Design review of an antibody Fv against a RelE/StbE family toxin

The starting design is an antibody Fv that sits across the strands and an adjoining helix of a bacterial RelE/StbE family addiction module toxin. All structures and outcomes here come from computational prediction, not from an assay.

Target sequence: MRFLYSKNAQKQFKKLDSAIQKRIKDYTQELQKLENPRKRGKALAGNLSGFWRYRVGDYRIICEIIDSELIIYAINITHRSRAYQ

Starting design: VH: EVKLQESGGGLVQPGGSMKLSCVASGFTSRFVLMSWVRQSPEKGLEWVAEIEIVNGFEATHYAESVKGKFIISRDDSKSRLYLQMNSLRAEDTGIYYCVLEERPRPYQTYWGQGTSVTVSS VL: DIQLTQSPAFMAASPGEKVTITCSVSSSDVGDNLHWYQQKSETSPKPWIYGTSNLASGVPVRFSGSGSGTSYSLTISSMEAEDAATYYCQQNGPDPVTFGGGTKLEIK

A model of the two together, with the target as the first chain:
């Protein structure tokens, strides 16, 4: 599946330091190789029901997995201590 | 197929407020970026604000020139876009366009006809 | 912010002439995120060329786009009267989205 960034996630990614950017890029490259992207990460519940979460270091990547398009769409990238601000 | 119609423009005094509205229809993607872009003789085309909607999740961004005084929003039906404009100044004068992009698709934007905003004493 | 400088600001061309409009970009970070719009009097801008070189739906094949790095162009192989308009370049690579100042193209 392809891993793509929403406009919001792109802005958040650009603000990360280069080491975290590299870790996220490496992680997402491995996700794209999986036959089942849900083998990693976790489904979210409550007001974020229908979204999927990946974790890279101290950062959460909230995604929607679009099976019909074969896309993992990142919508939010935040430090776990600020995920609910 | 995609149709956008702006409304709410007009004449307003400096320091005043105005709310623009846009009705959007005919798009099929679940992932939509909607924006306001303005045009004036002095500044040309200028991106103002955007709102990104992903299955109920929203994110907003603003141009520095309007941050803190304009508020972009969308109603729960996701068919209508708003721009609340406060503390208006002469440099906010222009034609305001509602713009829609369906994501993640090849870059293609749809534009309304525009609504005219004049800030003058 | 990425500055887009269009050249020329104004030009006129006779029917059948080749027209080239340029867009200089202040940074090479734009890549293929360079787009062109056509605007005629009293209408909104219309998508014309996207991703540097892809024609939008309904755009005549006499139009083409090219470029990379800091220099991009829109070319009309043979000018027609209906091509008289203002053309804008726009980038959506680095934030924020920015536009060129426009090139007003007239028919002679």
């Amino acid at each position: 599946m392809r891993f793509l960034y929403s406009k919001n996630a792109q802005k958040q990614f650009k603000k990360l330091d280069s080491a975290i950017q590299k870790r996220i890029k490496d992680y997402t490259q491995e996700l794209q190789k999986l036959e089942n992207p849900r083998k990693r990460g976790k489904a979210l519940a409550g007001n974020l029901s229908g979204f999927w979460r990946y974790r890279v270091g101290d950062y959460r990547i909230i995604c929607e997995i679009i099976d019909s398009e074969l896309i993992i769409y990142a919508i939010n990238i935040t430090h776990r201590s600020r995920a609910y601000q | 197929e995609v149709k956008l119609q702006e409304s709410g423009g007009g004449l307003v005094q400096p320091g005043g407020s105005m709310k623009l509205s846009c009705v959007a229809s005919g798009f099929t993607s679940r992932f939509v970026l909607m924006s306001w872009v303005r045009q004036s003789p002095e500044k040309g085309l200028e991106w103002v604000a955007e709102i990104e909607i992903v299955n109920g999740f929203e994110a907003t961004h603003y141009a520095e020139s309007v941050k803190g005084k304009f508020i972009i929003s969308r109603d729960d039906s996701k068919s209508r876009l708003y721009l609340q404009m406060n503390s208006l100044r002469a440099e906010d004068t222009g034609i305001y366009y509602c713009v829609l992009e369906e994501r993640p698709r090849p870059y293609q934007t749809y534009w309304g006809q525009g609504t005219s905003v004049t800030v003058s004493s | 912010d990425i500055q887009l400088t269009q050249s020329p600001a104004f030009m006129a061309a006779s029917p059948g002439e080749k027209v080239t409009i340029t867009c200089s970009v202040s940074s090479s970070d734009v890549g293929d995120n360079l787009h062109w719009y056509q605007q005629k009097s009293e209408t909104s801008p219309k998508p014309w060329i996207y991703g540097t070189s892809n024609l939008a739906s309904g755009v005549p094949v006499r139009f083409s786009g090219s470029g990379s790095g800091t220099s991009y162009s829109l070319t009309i192989s043979s000018m027609e009267a209906e091509d008289a308009a203002t053309y804008y370049c726009q980038q959506n690579g680095p934030d924020p989205v920015t536009f060129g100042g426009g090139t007003k193209l007239e028919i002679k």

Heavy and light chain residues carry the prefixes H: and L:, target residues carry none, and numbering is sequential along each chain. On the strands, H:F31 and H:P104 cover a largely hydrophobic surface around I66, I71 and Y73, H:R30 pairs with E64, and H:R103 hydrogen bonds to Y5 and Y73. CDR-H2 stretches from F51 and I75 to the start of the helix, whose lysines K7, K11 and K14 face L:D95.

Step 1. The mutations are R to Q at position H:103 in CDR-H3 and D to L at L:95 in CDR-L3. The arginine hydrogen bonds to the Y5 backbone and to Y73, while the aspartate forms salt bridges with K7 and K14 and touches K11. This variant probably binds much less strongly than the start. It has no reliable modelled position. Glutamine may be too short to reach the arginine's partners, and leucine offers the lysines no countercharge.

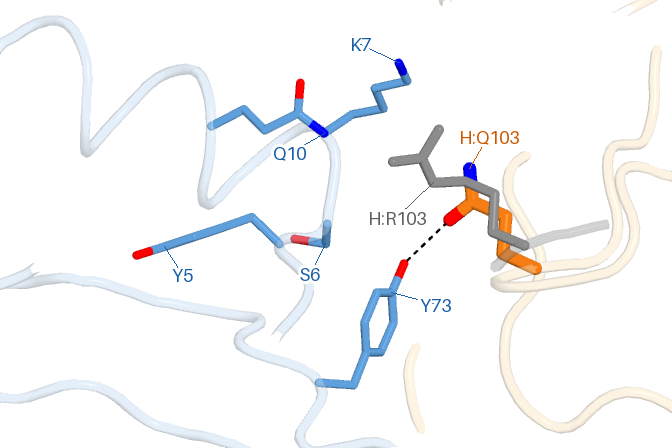
R to Q at H:103 near Y5, K7 and Y73, with the old side chain gray, the new one orange and target residues blue. In every panel, a dashed line is a polar contact in that particular model; the text follows the consensus of the predictions, so the two can differ.

Step 2. R to Q at H:103 now comes with D to S at L:95, replacing the same partners of Y5, Y73 and the lysines. Predicted recognition of the target is far poorer than in the starting design, and the placement is again uncertain. A small polar residue at L:95 gives no rescue, though the shared glutamine could explain both results.

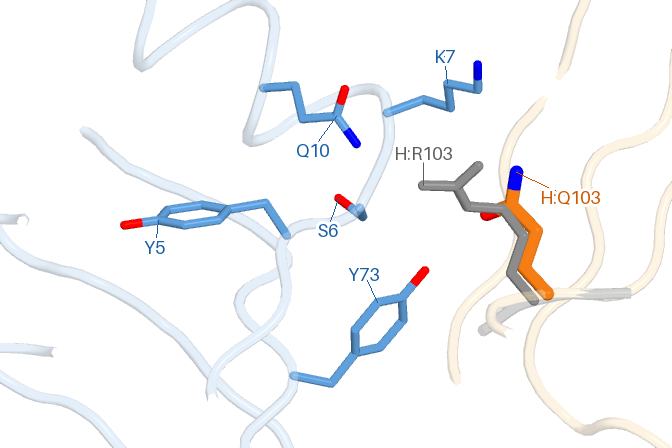
R to Q at H:103 beside Y5, Q10 and Y73.

Step 3. The mutations are F to Y at H:31 in CDR-H1, which lies against E64, I66 and Y73, and N to L at H:55 in CDR-H2, which touches F51. The prediction for this variant is a gain in affinity, and it becomes the running best. H:Y31 hydrogen bonds to E64 and contacts Y73 and I75, while H:L55 reaches both F51 and I75. A few contacts elsewhere lapse, including H:F57 with I75. Plausibly the hydroxyl satisfies an acid beside the hydrophobic patch and leucine suits that patch better than an amide, but their shares cannot be separated.

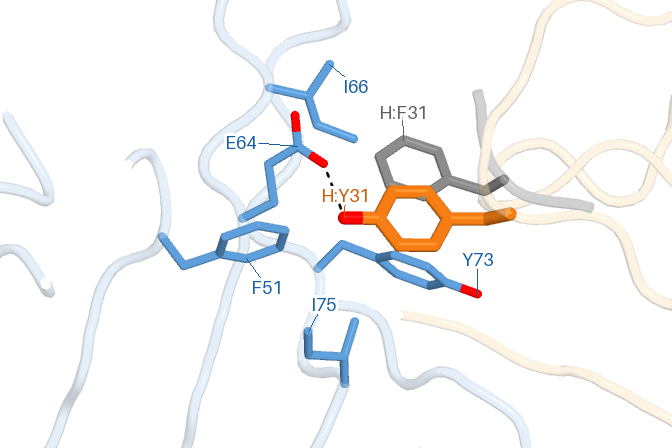
F to Y at H:31 among E64, I66, Y73 and I75.

Step 4. F to P at H:57, a CDR-H2 residue resting on N76, accompanies R to Q at H:103, the partner of Y5 and Y73. The pair is predicted to hurt binding badly. No dependable complex emerges. Proline may distort the loop, but the glutamine has now appeared in large losses with and without a change at L:95, which casts suspicion on removing the arginine.

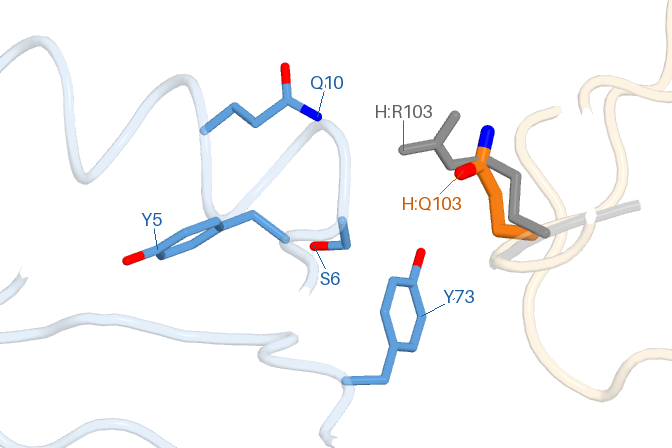
R to Q at H:103 near Y5, S6 and Y73.

Step 5. The mutations are Y to Q at H:31, which contacts E64, Y73 and I75, and E to S at H:50, a CDR-H2 residue salt-bridged to K7. This variant probably binds far less strongly than the running best. H:Q31 only grazes F51 and E64, and H:S50 touches K7 without balancing its charge. H:W47 and H:H61 now meet K7, but the links from H:R30 to E64, H:E52 to the K7 backbone and H:R103 to Y5 disappear. Losing the ring and the acid together seems to loosen both sides of the site.

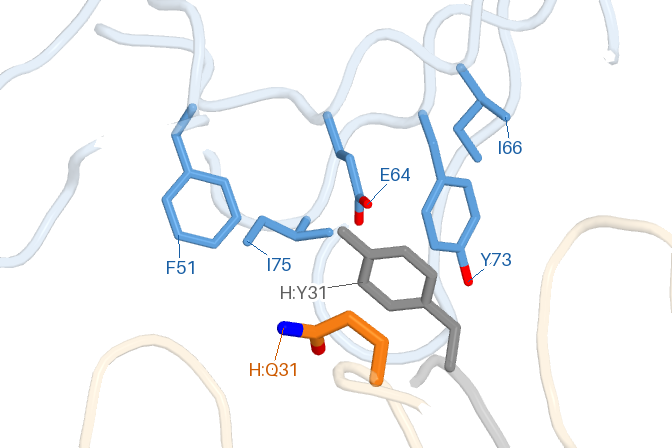
Y to Q at H:31 beside F51, E64 and Y73.

Step 6. E to R at H:50 replaces the acid paired with K7, and F to S at H:57 replaces the ring on N76. Modelled recognition is much poorer than in the running best, with no settled arrangement. An arginine facing K7 would be expected to repel it, although losing the ring may also contribute.

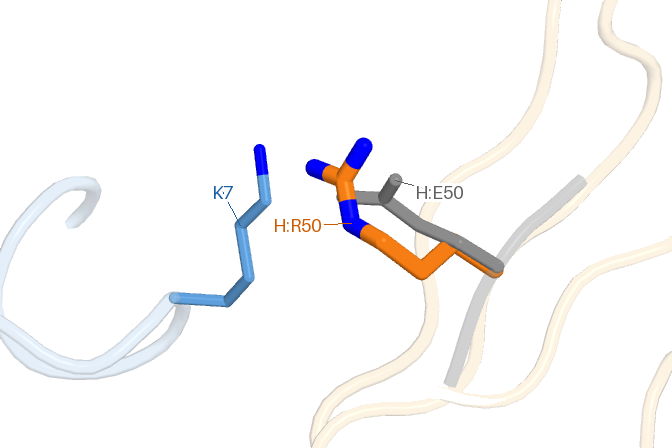
E to R at H:50 beside K7, with the variant overlaid on the earlier pose.

Step 7. The mutations are L to V at H:33 in CDR-H1, N to D at L:33 in CDR-L1 and N to V at L:92 in CDR-L3. The leucine touches K7, and neither asparagine has a lasting target contact. The computed result is a gain in affinity, and all three are carried forward. H:V33 still touches K7, and the light chain pair remains without steady partners. Around them, H:E50 gains a salt bridge with K11, L:D95 loses those with K7 and K14, and H:R103 gives up its Y73 hydrogen bond and approaches K7 despite their like charges. Extra negative charge may suit this basic helix, but the contacts do not clearly explain the gain.

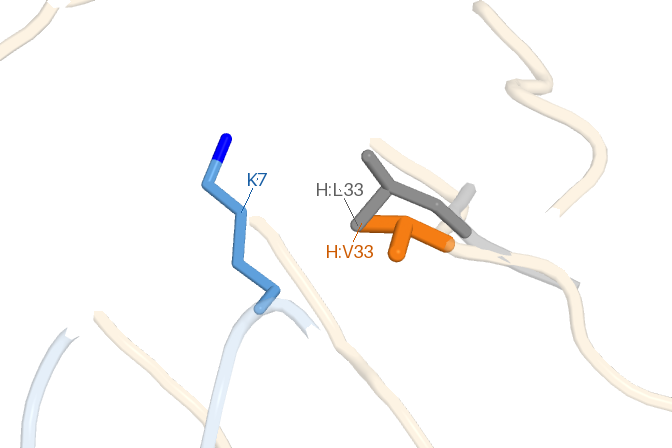
L to V at H:33 next to K7.

Step 8. R to W at H:103 and R to K at H:105 come with G to Q at L:93. H:R103 contacts Y5, K7 and Y73, H:R105 pairs with E69, and the backbone of L:G93 hydrogen bonds to K14. Together they are predicted to hurt binding severely, and the complex is left undefined. Tryptophan may not reproduce arginine's flexible reach to the Y5 backbone, and replacing glycine could strain CDR-L3.

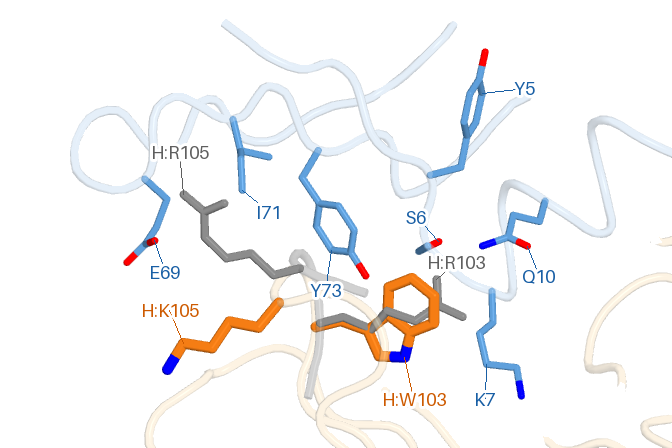
R to W at H:103 and R to K at H:105 near Y5, E69 and Y73.

Step 9. The mutations are F to K at H:57, now touching Y84, R to Q at H:103, which contacts Y5, K7 and Y73, and R to D at H:105, the partner of E69. This variant probably binds far less strongly. Its position is unresolved. Beyond the recurring glutamine, an aspartate near E69 could turn attraction into repulsion.

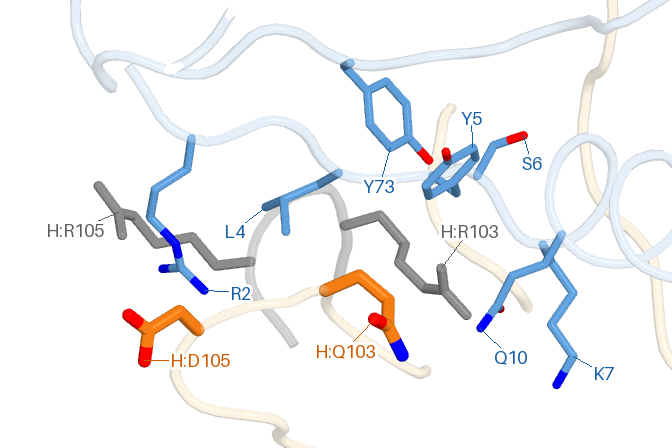
R to Q at H:103 and R to D at H:105 near R2, Y5 and Y73, with the variant overlaid on the earlier pose.

Step 10. Y to R at H:31 replaces the ring contacting E64, Y73 and I75. L to M at H:55 replaces a leucine now nestled among L48, F51, I62, I75, N76 and Y84. Predicted recognition is about equal to that of the running best, which stays in place. H:R31 forms a salt bridge with E64 as H:R30 loses its own, and lies along I66 and Y73. H:M55 touches F51 and E64, and H:F57 also meets F51. Arginine seems able to stand in for tyrosine here, perhaps because it too combines a nonpolar stretch with a donor for E64.

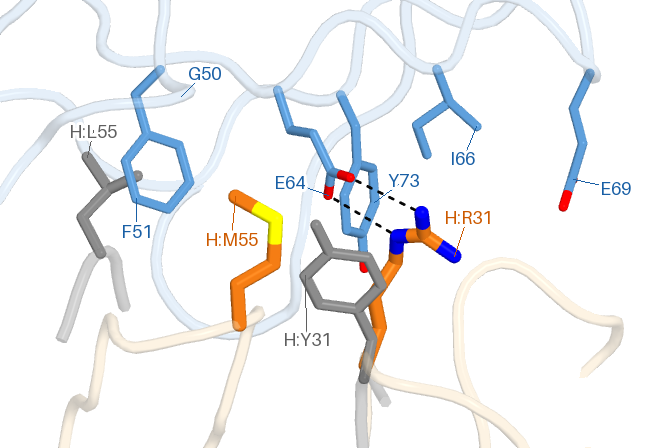
L to M at H:55 and Y to R at H:31 near F51, E64 and Y73, with the old binder overlaid on the new pose.

Step 11. The same positions take Y to W at H:31, beside E64, Y73 and I75, and L to Y at H:55, in the patch around F51. The prediction is a large loss in affinity. No trustworthy fit is found. Two bulkier rings may crowd neighbouring sites, and tryptophan lacks the hydroxyl that meets E64.

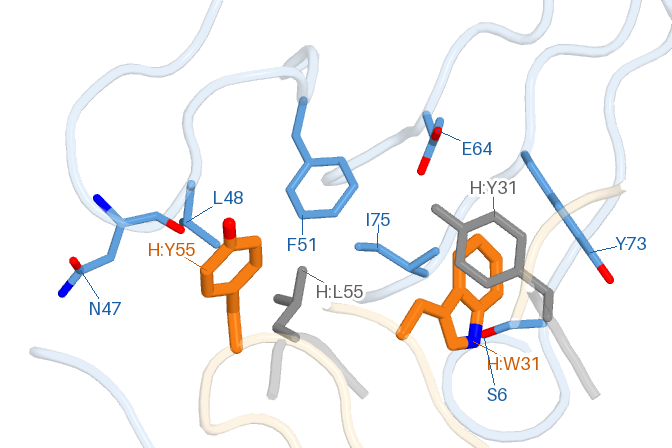
L to Y at H:55 and Y to W at H:31 near L48, F51, E64 and Y73.

Step 12. The mutations are Y to V at H:31, the partner of E64, Y73 and I75, P to I at H:106, which just brushes R2, and D to Y at L:95, now paired with K11. The combination is expected to hurt binding greatly, and its placement is uncertain. Valine probably cannot span the surface or bond to E64, and L:95 loses its charge, so there is more than one plausible cause.

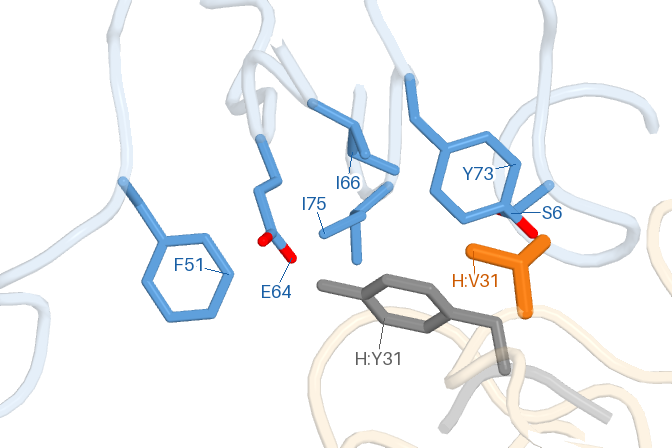
Y to V at H:31 near E64, I66 and Y73, with the variant overlaid on the earlier pose.

Step 13. R to K at H:30 changes the partner of E64, and E to R at H:52 changes the residue hydrogen bonded to the backbone of K7 and N8. This variant probably binds much less strongly, with no reliable geometry to inspect. Lysine preserves the charge at H:30, so H:52 is the likelier cause. Backbone amides at the start of a helix favor an acceptor such as carboxylate, a role arginine's side chain cannot fill.

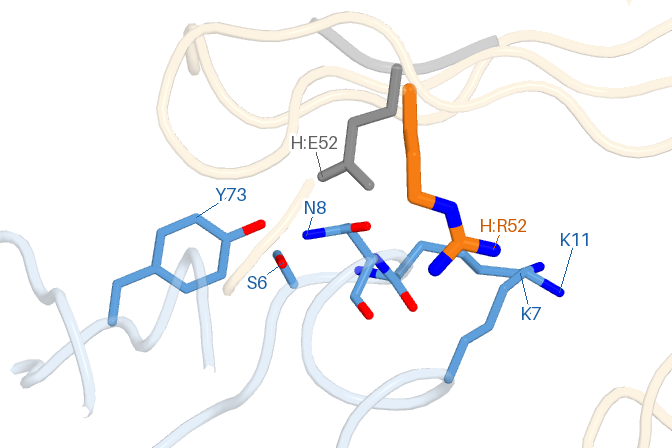
E to R at H:52 near S6, K7 and N8, with the variant overlaid on the earlier pose.

Step 14. The mutations are E to D at H:50, which bridges K7 and K11, and E to D at H:52, which meets the backbone of K7 and N8. Modelled recognition is poorer than in the running best. Both aspartates keep their hold on K7, but the links to K11 and N8 go, as does the contact of H:H61 with K11. With charge unchanged, shorter reach is the likely reason.

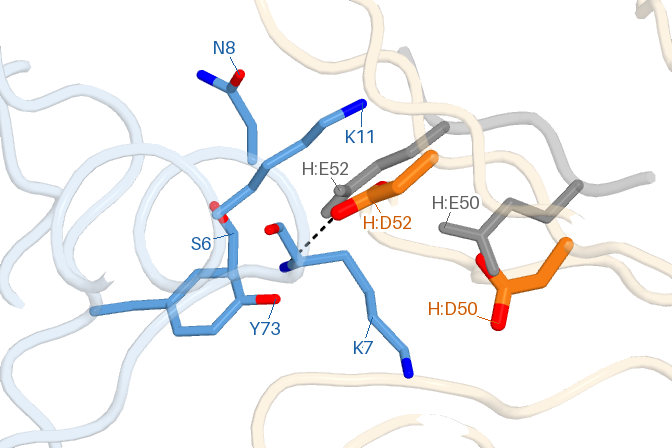
E to D at both H:52 and H:50 near K7, N8 and K11.

Step 15. P to L at H:104, which rests on I66, I71 and Y73, comes with G to S at L:31, which has no stable target contact. The computed result is a gain in affinity, and this becomes the running best. H:L104 keeps the same partners, and L:S31 still has none. H:Y31 trades I75 for I66, H:E52 touches S6, H:H61 leaves K11, and the charges of H:R103 and K7 move apart. Leucine may fill the hydrophobic surface better or let the loop relax, though an indirect effect of the serine remains possible.

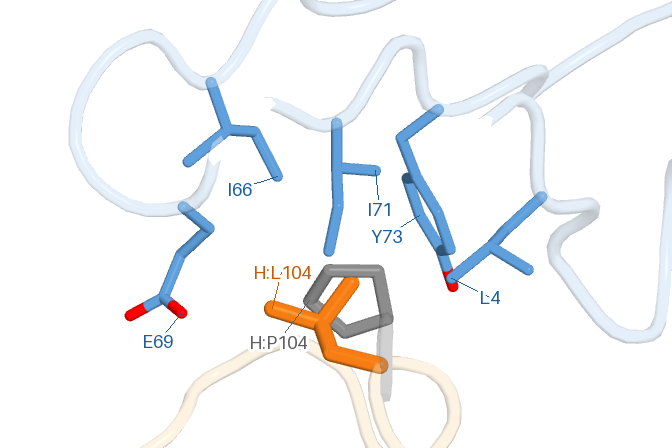
P to L at H:104 beside I66, I71 and Y73.

Step 16. The mutations are L to Y at H:55, which contacts L48, F51, I62, I75 and N76, and V to W at L:97, which only skims K7. The pair is predicted to hurt binding. L:W97 lies against K7, but H:Y55 retains only F51. Together with step 11, this suggests that tyrosine fits this hollow less well than leucine.

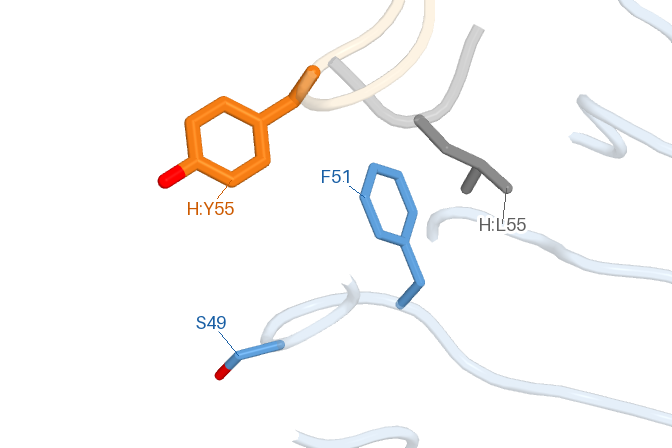
L to Y at H:55 beside S49 and F51, with the old binder overlaid on the new pose.

Step 17. R to L at H:30 and R to L at H:103 accompany L to W at H:104. H:R30 pairs with E64, H:R103 hydrogen bonds to Y5 and Q10 and touches K7 and Y73, and H:L104 covers I66, I71 and Y73. This variant probably binds far less strongly. It cannot be placed with confidence. Leucines cannot make the arginines' polar bonds, and tryptophan may be too bulky.

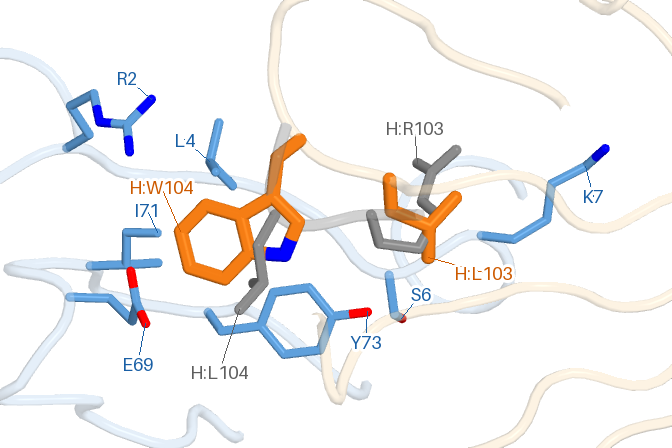
L to W at H:104 and R to L at H:103 near K7, I71 and Y73, with the variant overlaid on the earlier pose.

The overall best is the step 15 design, predicted to bind far more strongly than the start, with a confidently modelled interface. It carries H:Y31, H:V33, H:L55, H:L104, L:S31, L:D33 and L:V92. In this complex L:D33 forms a salt bridge with K14.

Final design: VH: EVKLQESGGGLVQPGGSMKLSCVASGFTSRYVVMSWVRQSPEKGLEWVAEIEIVLGFEATHYAESVKGKFIISRDDSKSRLYLQMNSLRAEDTGIYYCVLEERLRPYQTYWGQGTSVTVSS VL: DIQLTQSPAFMAASPGEKVTITCSVSSSDVSDDLHWYQQKSETSPKPWIYGTSNLASGVPVRFSGSGSGTSYSLTISSMEAEDAATYYCQQVGPDPVTFGGGTKLEIK

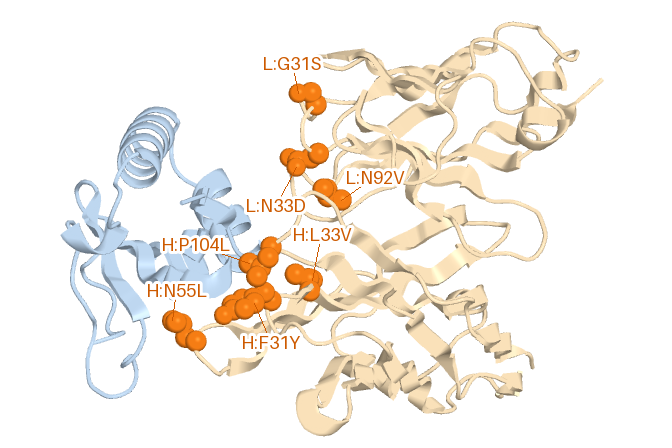
The final complex, with the target pale blue, the binder pale orange and side chains that differ from the start as orange spheres.

The predictions favor a binder that meets the helix with acids and the strands with well-fitted hydrophobic side chains, although every step changes several residues, so individual roles are inferred. At the helix, they favor glutamates at H:50 for K7 and K11 and at H:52 for the backbone of K7 and N8, supported by aspartates at L:95 and L:33. On the strands, they favor leucine at H:55 for the hollow around F51 and at H:104 for I66, I71 and Y73. H:31 appears to need a side chain that both covers Y73 and bonds to E64, as tyrosine or arginine does, with H:R30 alongside. Arginine at H:103, reaching the Y5 backbone, is worth keeping, since every variant without it shows a large predicted loss. The changes to avoid are shortening, neutralizing or reversing the acids facing the helix, placing tyrosine at H:55 or tryptophan at H:31 or H:104, and shrinking H:31 to glutamine or valine.